Client: How does a small protein grip exposed, greasy strands ringed by charged side chains? That is the problem posed by this site on a BrnT family toxin from a Chloroflexota bacterium.

The target sequence: MEFEWDGNKRRINLQKHGLDFADAYQAFTKDAFIIADDREDYGEDRYILLGPMRERIVVIVFTVRDDVIRVISMRQANKRERKSYVQRRYGTNR

The starting minibinder: MSEEDKRIAQEVARKLGAATLAILLRAFKDFQRRLGFDSSAGLEDLPPVTFDEFLEAIREEEQ

Backbone model:
């Protein structure tokens, strides 16, 4: 699985969120949830991943080009998003 | 994943030719929508099925 990104966005994201796009691969596992990013018409398909990265739960916005994952942004999940993840992954499933 | 969910996943996948990651994710988006999942609510309402579970379901049809 290959990853790419814009170098300026990588630098800005690291400064803003303390998270490096180079580490994004760690969250692309079977434990992640993926949804479509339908908030706007981006001219291409965008997706949002919610998944674990080391001791954190992260949110990654990405697209796929030529079977390469292009990372657009990466941040820590907020409290509601973490609760949702934990509840779905480990919560009562009746 | 329910048997009906598996049937829907397989129905969506029947339209695919040679599958790249981009094609599979697009199919997964359609599958989620057919299950009634609305992604516009963001990550506070997570999909009922993961991408890995979707891939497993379509692999079962090809066996």
């Amino acid at each position: 699985m290959e990853f790419e990104w814009d170098g300026n966005k990588r630098r800005i994201n690291l400064q803003k969120h303390g998270l490096d796009f180079a580490d994004a691969y760690q969250a692309f596992t079977k434990d992640a949830f993926i949804i479509a990013d339908d908030r706007e018409d981006y001219g291409e398909d965008r997706y949002i991943l919610l998944g674990p990265m080391r001791e954190r739960i992260v949110v990654i916005v990405f697209t796929v080009r030529d079977d390469v994952i292009r990372v657009i942004s990466m941040r820590q999940a907020n409290k509601r998003e973490r609760k949702s993840y934990v509840q779905r992954r480990y919560g009562t499933n009746r | 994943m329910s048997e009906e969910d598996k049937r829907i996943a397989q129905e969506v996948a029947r339209k695919l030719g040679a599958a790249t990651l981009a094609i599979l994710l697009r199919a997964f988006k359609d599958f989620q929508r057919r299950l009634g999942f609305d992604s516009s609510a963001g990550l506070e309402d997570l999909p009922p099925v993961t991408f890995d579970e979707f891939l497993e379901a379509i692999r079962e049809e090809e066996q």

Consultant: It has to cover the nonpolar surface while accommodating the polar rim. Every structure and binding outcome here is computed, not measured. At the start, the binder's second helix lies against target I34, Y47, V64 and I69, and the following loop reaches across target F33, I35 and L50. Each design is compared with the baseline, the best one so far.

Client: Take K29L. Binder K29 rests on target A36 and forms a salt bridge with target D38.

Consultant: Predicted affinity hardly moves, so the baseline stays. The leucine contacts target I35, A36 and Y47, while binder S39 loses a hydrogen bond to the A36 backbone. Added nonpolar contact probably just offsets the lost polar bonds.

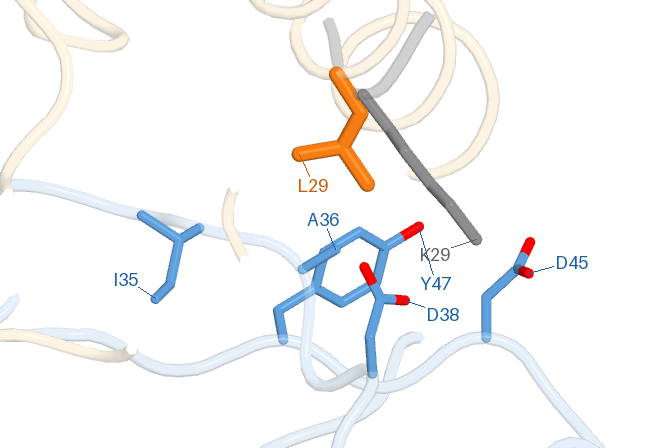
K29L beside target I35, A36, D38, D45 and Y47, with the old side chain gray, the new one orange and target residues blue. Each close-up shows one of several predicted models, with close polar atoms joined by dashes; a bond that most other predictions lack is treated as absent in the text.

Client: What about F37V+P47L? In the binder's loop, F37 touches target I35, while P47 lies on target F33 and I35 and its backbone hydrogen-bonds to target R88.

Consultant: This design is predicted to bind far worse, with no reliable placement on the target. Proline's rigid ring may hold the loop in shape, but the two edits cannot be separated here.

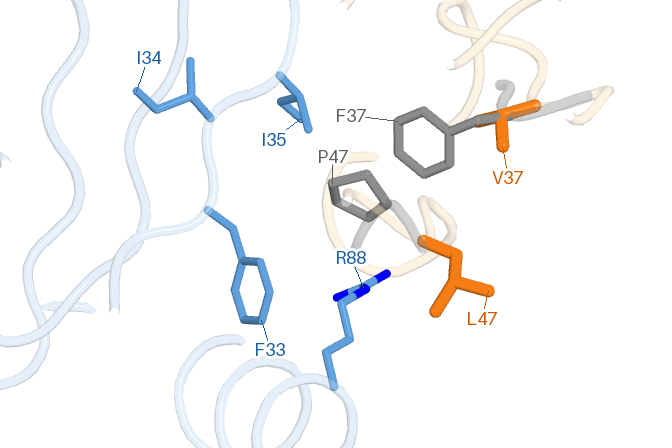
F37V+P47L with target F33, I34, I35 and R88.

Client: And F28Y? Binder F28, in the second helix, sits against target I34.

Consultant: Predicted affinity rises, and F28Y enters the baseline. Tyrosine keeps the same contact with I34. Its hydroxyl might suit a partly exposed position, though no new contact explains the gain.

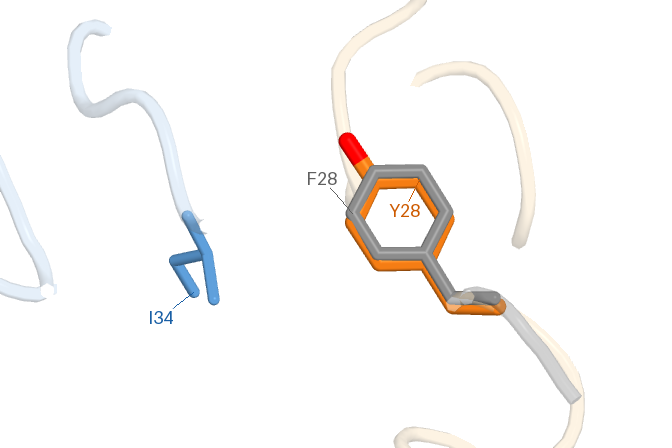
F28Y next to target I34.

Client: How does E44A fare? Binder E44, in the loop, makes a salt bridge with target R80.

Consultant: It is predicted to bind about as well as the baseline and is not kept. Alanine makes no lasting contact, and binder L43 loses its backbone hydrogen bond to target S84. The bridge probably adds little because water competes for exposed charges.

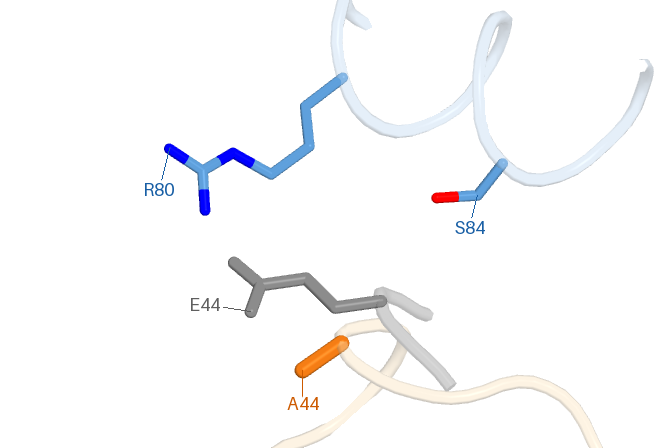
E44A with target R80 and S84.

Client: Consider D5E+L21Q. Binder D5, in the first helix, has no stable target contact. Binder L21, in the second, nestles against target V64 and I69, with backbone hydrogen bonds to target D66 and D67.

Consultant: Predicted affinity falls sharply, and no dependable binding arrangement emerges. The likelier cause is glutamine's polar amide on a greasy patch, although D5E could contribute.

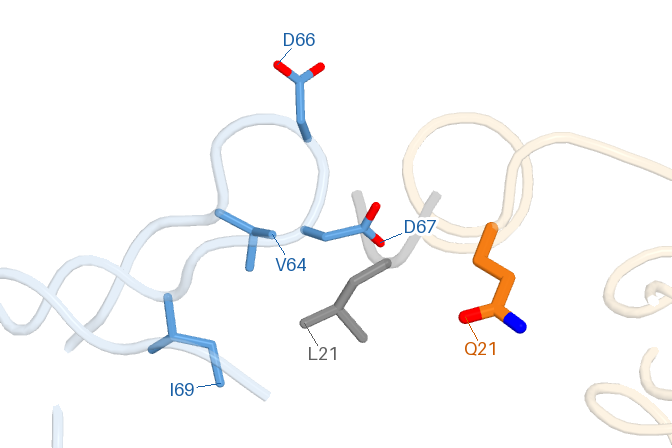
L21Q laid onto the baseline's pose, near target V64, D66, D67 and I69.

Client: What of L21A+D52P? That changes the same leucine, plus binder D52, which touches target K30 from the third helix.

Consultant: The pair is predicted to bind much worse, and its position on the target is uncertain. Alanine would leave target V64 and I69 less covered, while proline could disturb the helix. Either might be enough.

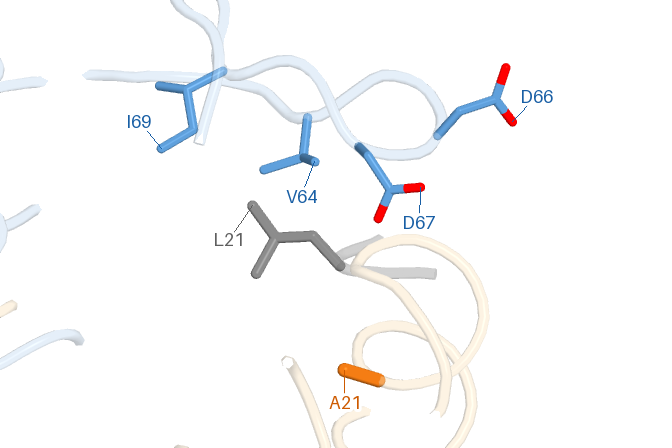
L21A superimposed on the baseline's pose, with target V64, D66, D67 and I69.

Client: Next is S39M+P47L. In the starting structure, binder S39 touches target I35 and hydrogen-bonds to target D38 and the A36 backbone. Binder P47 is the proline on target F33 and I35.

Consultant: There is a large fall in predicted affinity, with no convincing complex. Methionine cannot reproduce serine's hydroxyl bonds and needs more room. Both designs containing P47L have now fared badly, which casts suspicion on it without isolating it.

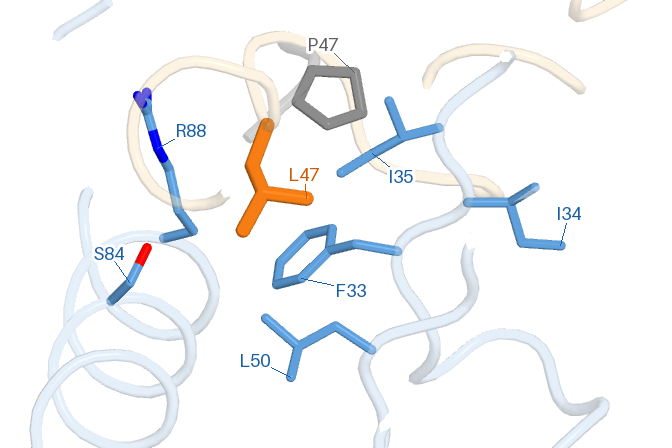
P47L among target F33, I34, I35, L50, S84 and R88.

Client: And A19K+E44A? Binder A19, just before the second helix, makes no regular target contact, and binder E44 pairs with target R80.

Consultant: Together they are predicted to bind better, and both join the baseline. Neither new side chain holds the target, and binder L43 again loses its bond to target S84. Since E44A alone was neutral, the gain points to A19K or the combination. Lysine might favor the nearby acidic target loop at D66 and D67, but the contacts do not show this.

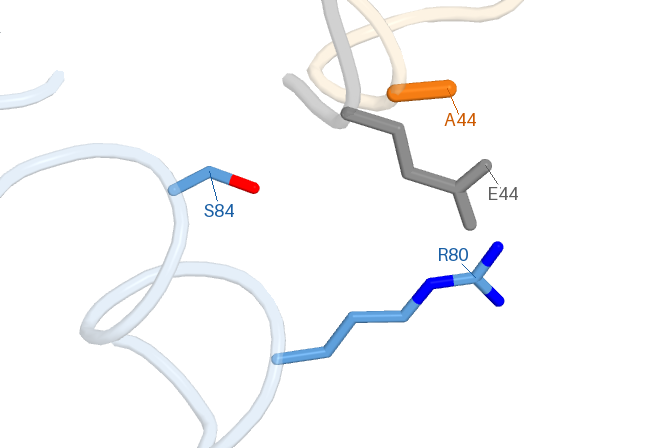
E44A near target R80 and S84.

Client: What happens with L21F+L43R? Binder L21 covers target V64, D67 and I69. Binder L43, in the loop, is surrounded by target I35, I48, L50, V59 and E81.

Consultant: Predicted affinity drops steeply, and the binder has no well-defined position. Arginine would push a charge into a mostly nonpolar pocket, a cost that E81 may not repay. Phenylalanine may also fit poorly where leucine sat, so the blame is unresolved.

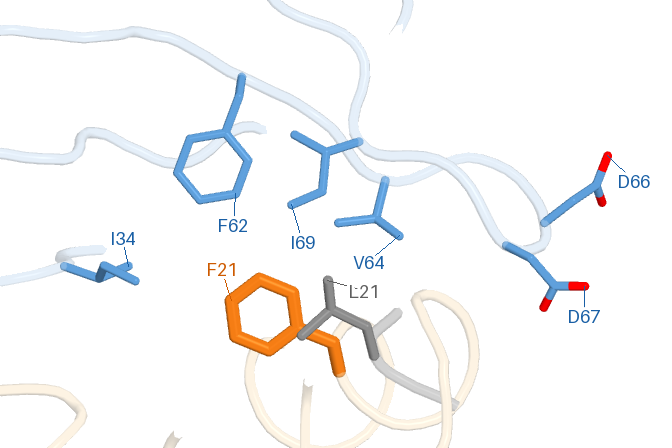
L21F with target I34, F62, V64, D66, D67 and I69.

Client: Take K29L+E61G. Binder K29 still contacts target A36 and D38, while binder E61, late in the third helix, has no steady partner on the target.

Consultant: This one is predicted to bind better and becomes the baseline. L29 meets target I35, A36 and Y47, and G61 stays clear. The binder's loop gains contacts: A44's backbone bonds to target S84, D45 bridges to target R88, and L46 touches target Y85. Binder T20 and L21 lose some contact with target D66 and D67. A better-seated loop may explain the rise, but K29L alone was neutral earlier, so leucine cannot simply take the credit.

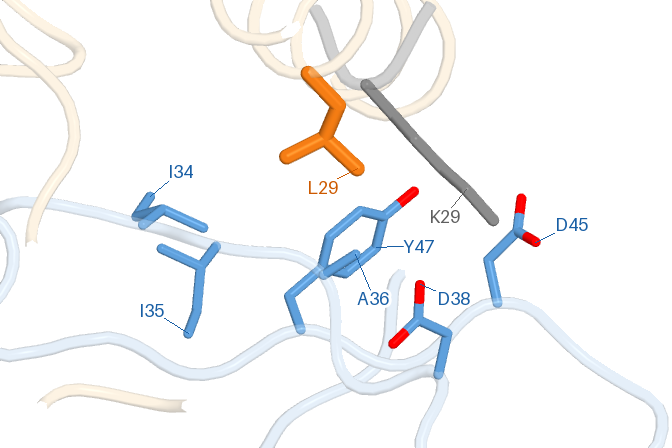
K29L with target I34, I35, A36, D38, D45 and Y47.

Client: What about the reversal A44E? Binder A44 currently bonds to target S84 through its backbone.

Consultant: Predicted affinity is essentially unchanged, and alanine stays. Glutamate restores the salt bridge to target R80 and keeps the backbone bond. Removing or adding that bridge makes little difference, suggesting it is dispensable.

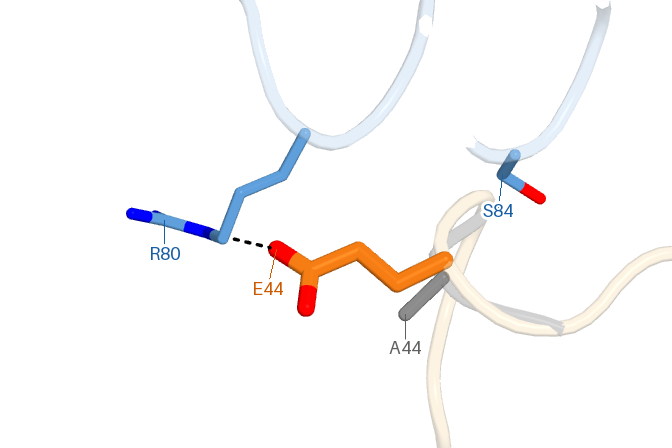
A44E beside target R80 and S84.

Client: How about L16H+G42L? Binder L16, in the first helix, has no consistent target contact, and binder G42, in the loop, only grazes target I35.

Consultant: The design is predicted to bind far worse, with no trustworthy fit. Glycine may allow a turn that leucine cannot, or histidine may upset the binder's own packing. The contacts do not decide between these.

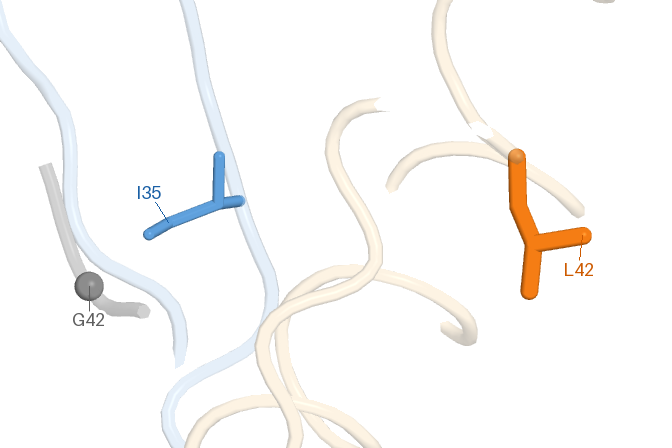
G42L overlaid on the baseline's pose, next to target I35.

Client: And S39Y+P47W? Binder S39 now only brushes target I35, A36 and D38. Binder P47 still lies on target F33 and I35 and bonds to target R88.

Consultant: Predicted affinity falls a long way, and the prediction settles on no clear complex. Two large aromatics may crowd the loop. As with leucine at binder position 47, losing proline's constraint could also matter.

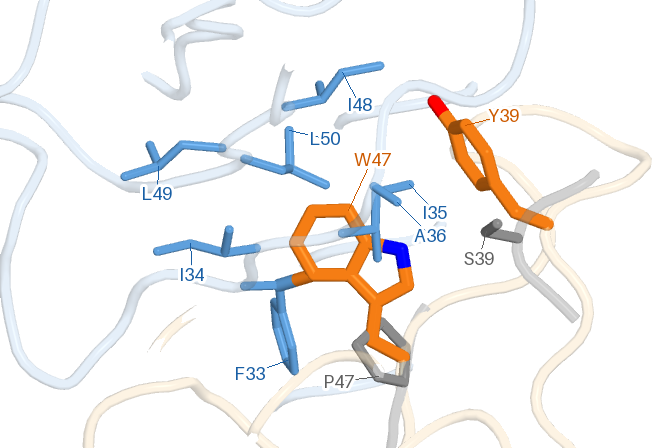
S39Y+P47W with target F33, I34, I35, A36, I48, L49 and L50.

Client: Consider D30E+F37V. Binder D30, in the second helix, lacks a stable target contact, and binder F37 leans on target I35.

Consultant: Predicted affinity rises, and both edits are carried forward. Neither new residue contacts the target steadily. Binder T50 gains contact with target K30, while binder A22, A44 and L46 lose contacts with target V64, S84 and Y85, respectively. Glutamate generally suits helices better than aspartate, which may help, but the contacts leave the gain unexplained. Valine's acceptance here further implicates P47L in the poor showing of F37V+P47L.

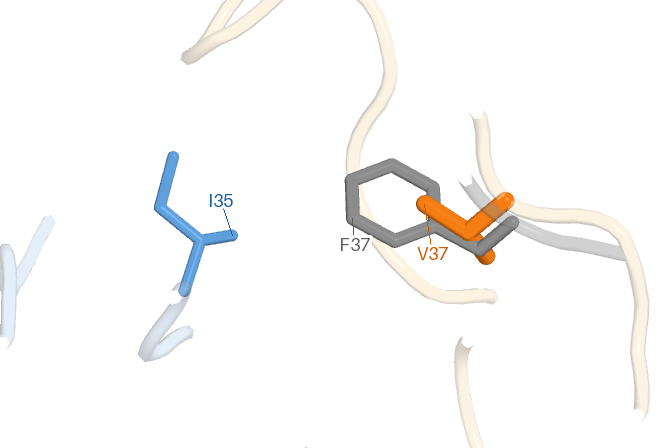
F37V near target I35.

Client: What does V49P do? Binder V49, in the loop, makes only glancing contact with target F33.

Consultant: It is predicted to bind much worse. The proline just skims target R88, and neighboring binder T50 loses its contacts with target K30 and D31, including a hydrogen bond to the K30 backbone. A few contacts appear elsewhere, such as binder P48's backbone bond to R88, but proline probably bends the loop so that T50 sits poorly.

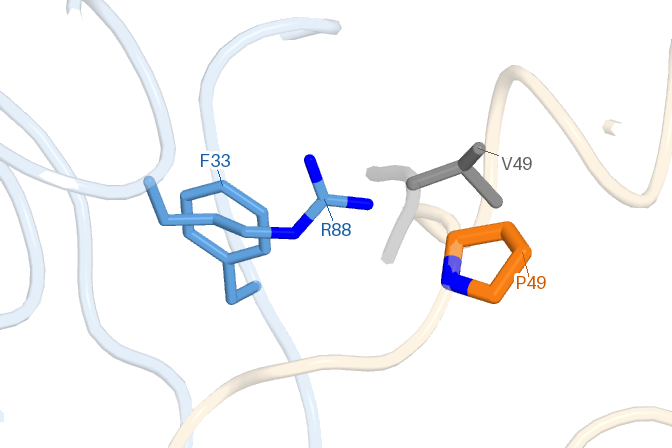
V49P with target F33 and R88.

Client: And L25M+D45N? Binder L25, in the second helix, sits on target I34, Y47 and F62. Binder D45, in the loop, forms a salt bridge with target R88.

Consultant: Predicted affinity falls heavily. Methionine keeps the same three partners, while neutral asparagine scarcely reaches R88. Binder T20 and L21 regain contacts with target D66 and D67, to no avail. The lost charge pair is the clearest suspect, though flexible methionine may also fit less snugly.

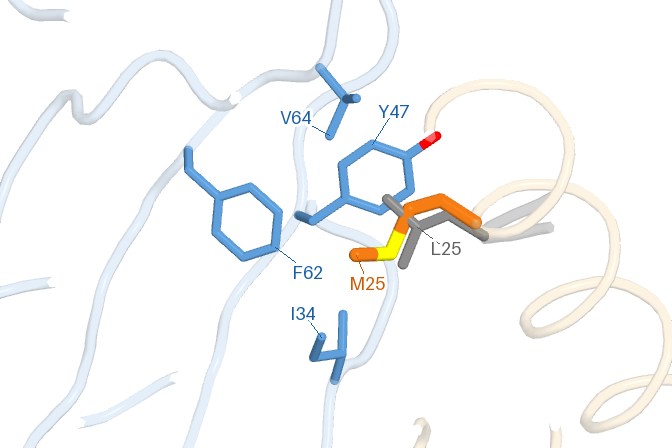
L25M against target I34, Y47, F62 and V64.

Client: What about Q32L+P48I? Binder Q32, in the second helix, hydrogen-bonds to the backbone of target I34, and binder P48, in the loop, lightly touches target R88.

Consultant: That pair is predicted to bind far worse. L32 makes no lasting contact, while I48 presses against target R88. Binder L25 shifts from target F62 toward V64, and binder T50 loses its hold on target K30. Leucine cannot satisfy the strand's exposed backbone, and replacing proline may loosen the loop. Both could contribute.

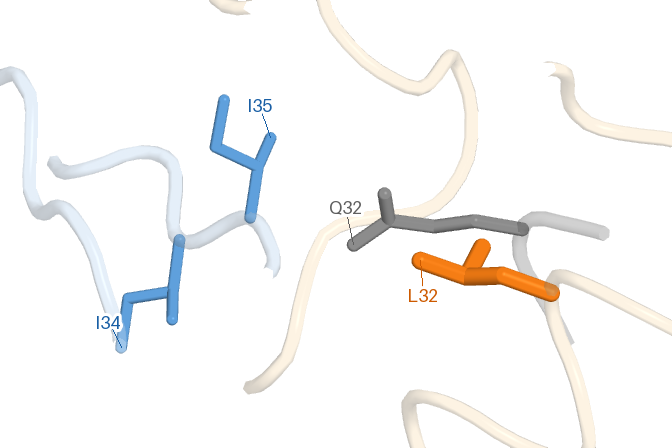
Q32L beside target I34 and I35.

Client: Which design comes out best overall?

Consultant: The one carrying A19K+F28Y+K29L+D30E+F37V+E44A+E61G. It is predicted to bind far better than the start, and its modelled interface is confident.

Its sequence: MSEEDKRIAQEVARKLGAKTLAILLRAYLEFQRRLGVDSSAGLADLPPVTFDEFLEAIREGEQ

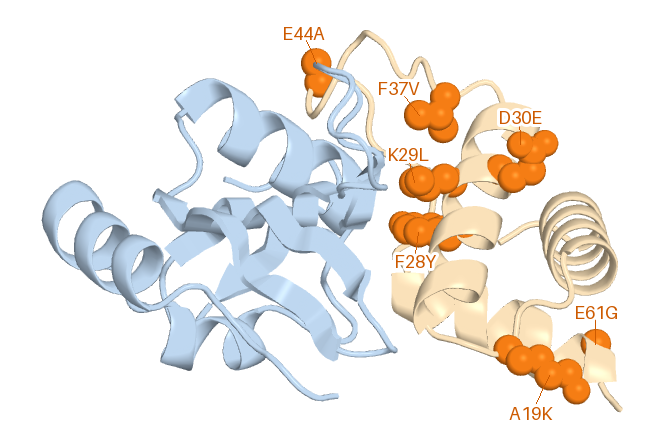
The whole final complex, with the target pale blue, the binder pale orange and side chains that differ from the start as orange spheres.

Client: So what does this target want from a binder?

Consultant: The predictions favor nonpolar cover for its strands. From the binder's helix, L21 covers target V64 and I69, L25 covers target I34, Y47 and F62, and Y28 is preferred to phenylalanine against target I34. Binder position 29 accepts leucine or lysine. From the binder's loop, L43 fills the pocket around target I35, I48, L50 and V59, while L46 and P47 cover target F33.

The favored design also has well-placed polar groups: binder Q32 and T50 bond to the target backbone at I34 and K30, and binder D45 and E53 pair with target R88 and R89. A bridge to target R80 appears optional.

The predictions argue against proline at binder position 49. Less certainly, because those edits came in pairs, they discourage replacing binder L21, putting a charge at 43, adding bulk at 39 or 42, giving up the prolines at 47 and 48, or removing the amide at 32 or the charge at 45.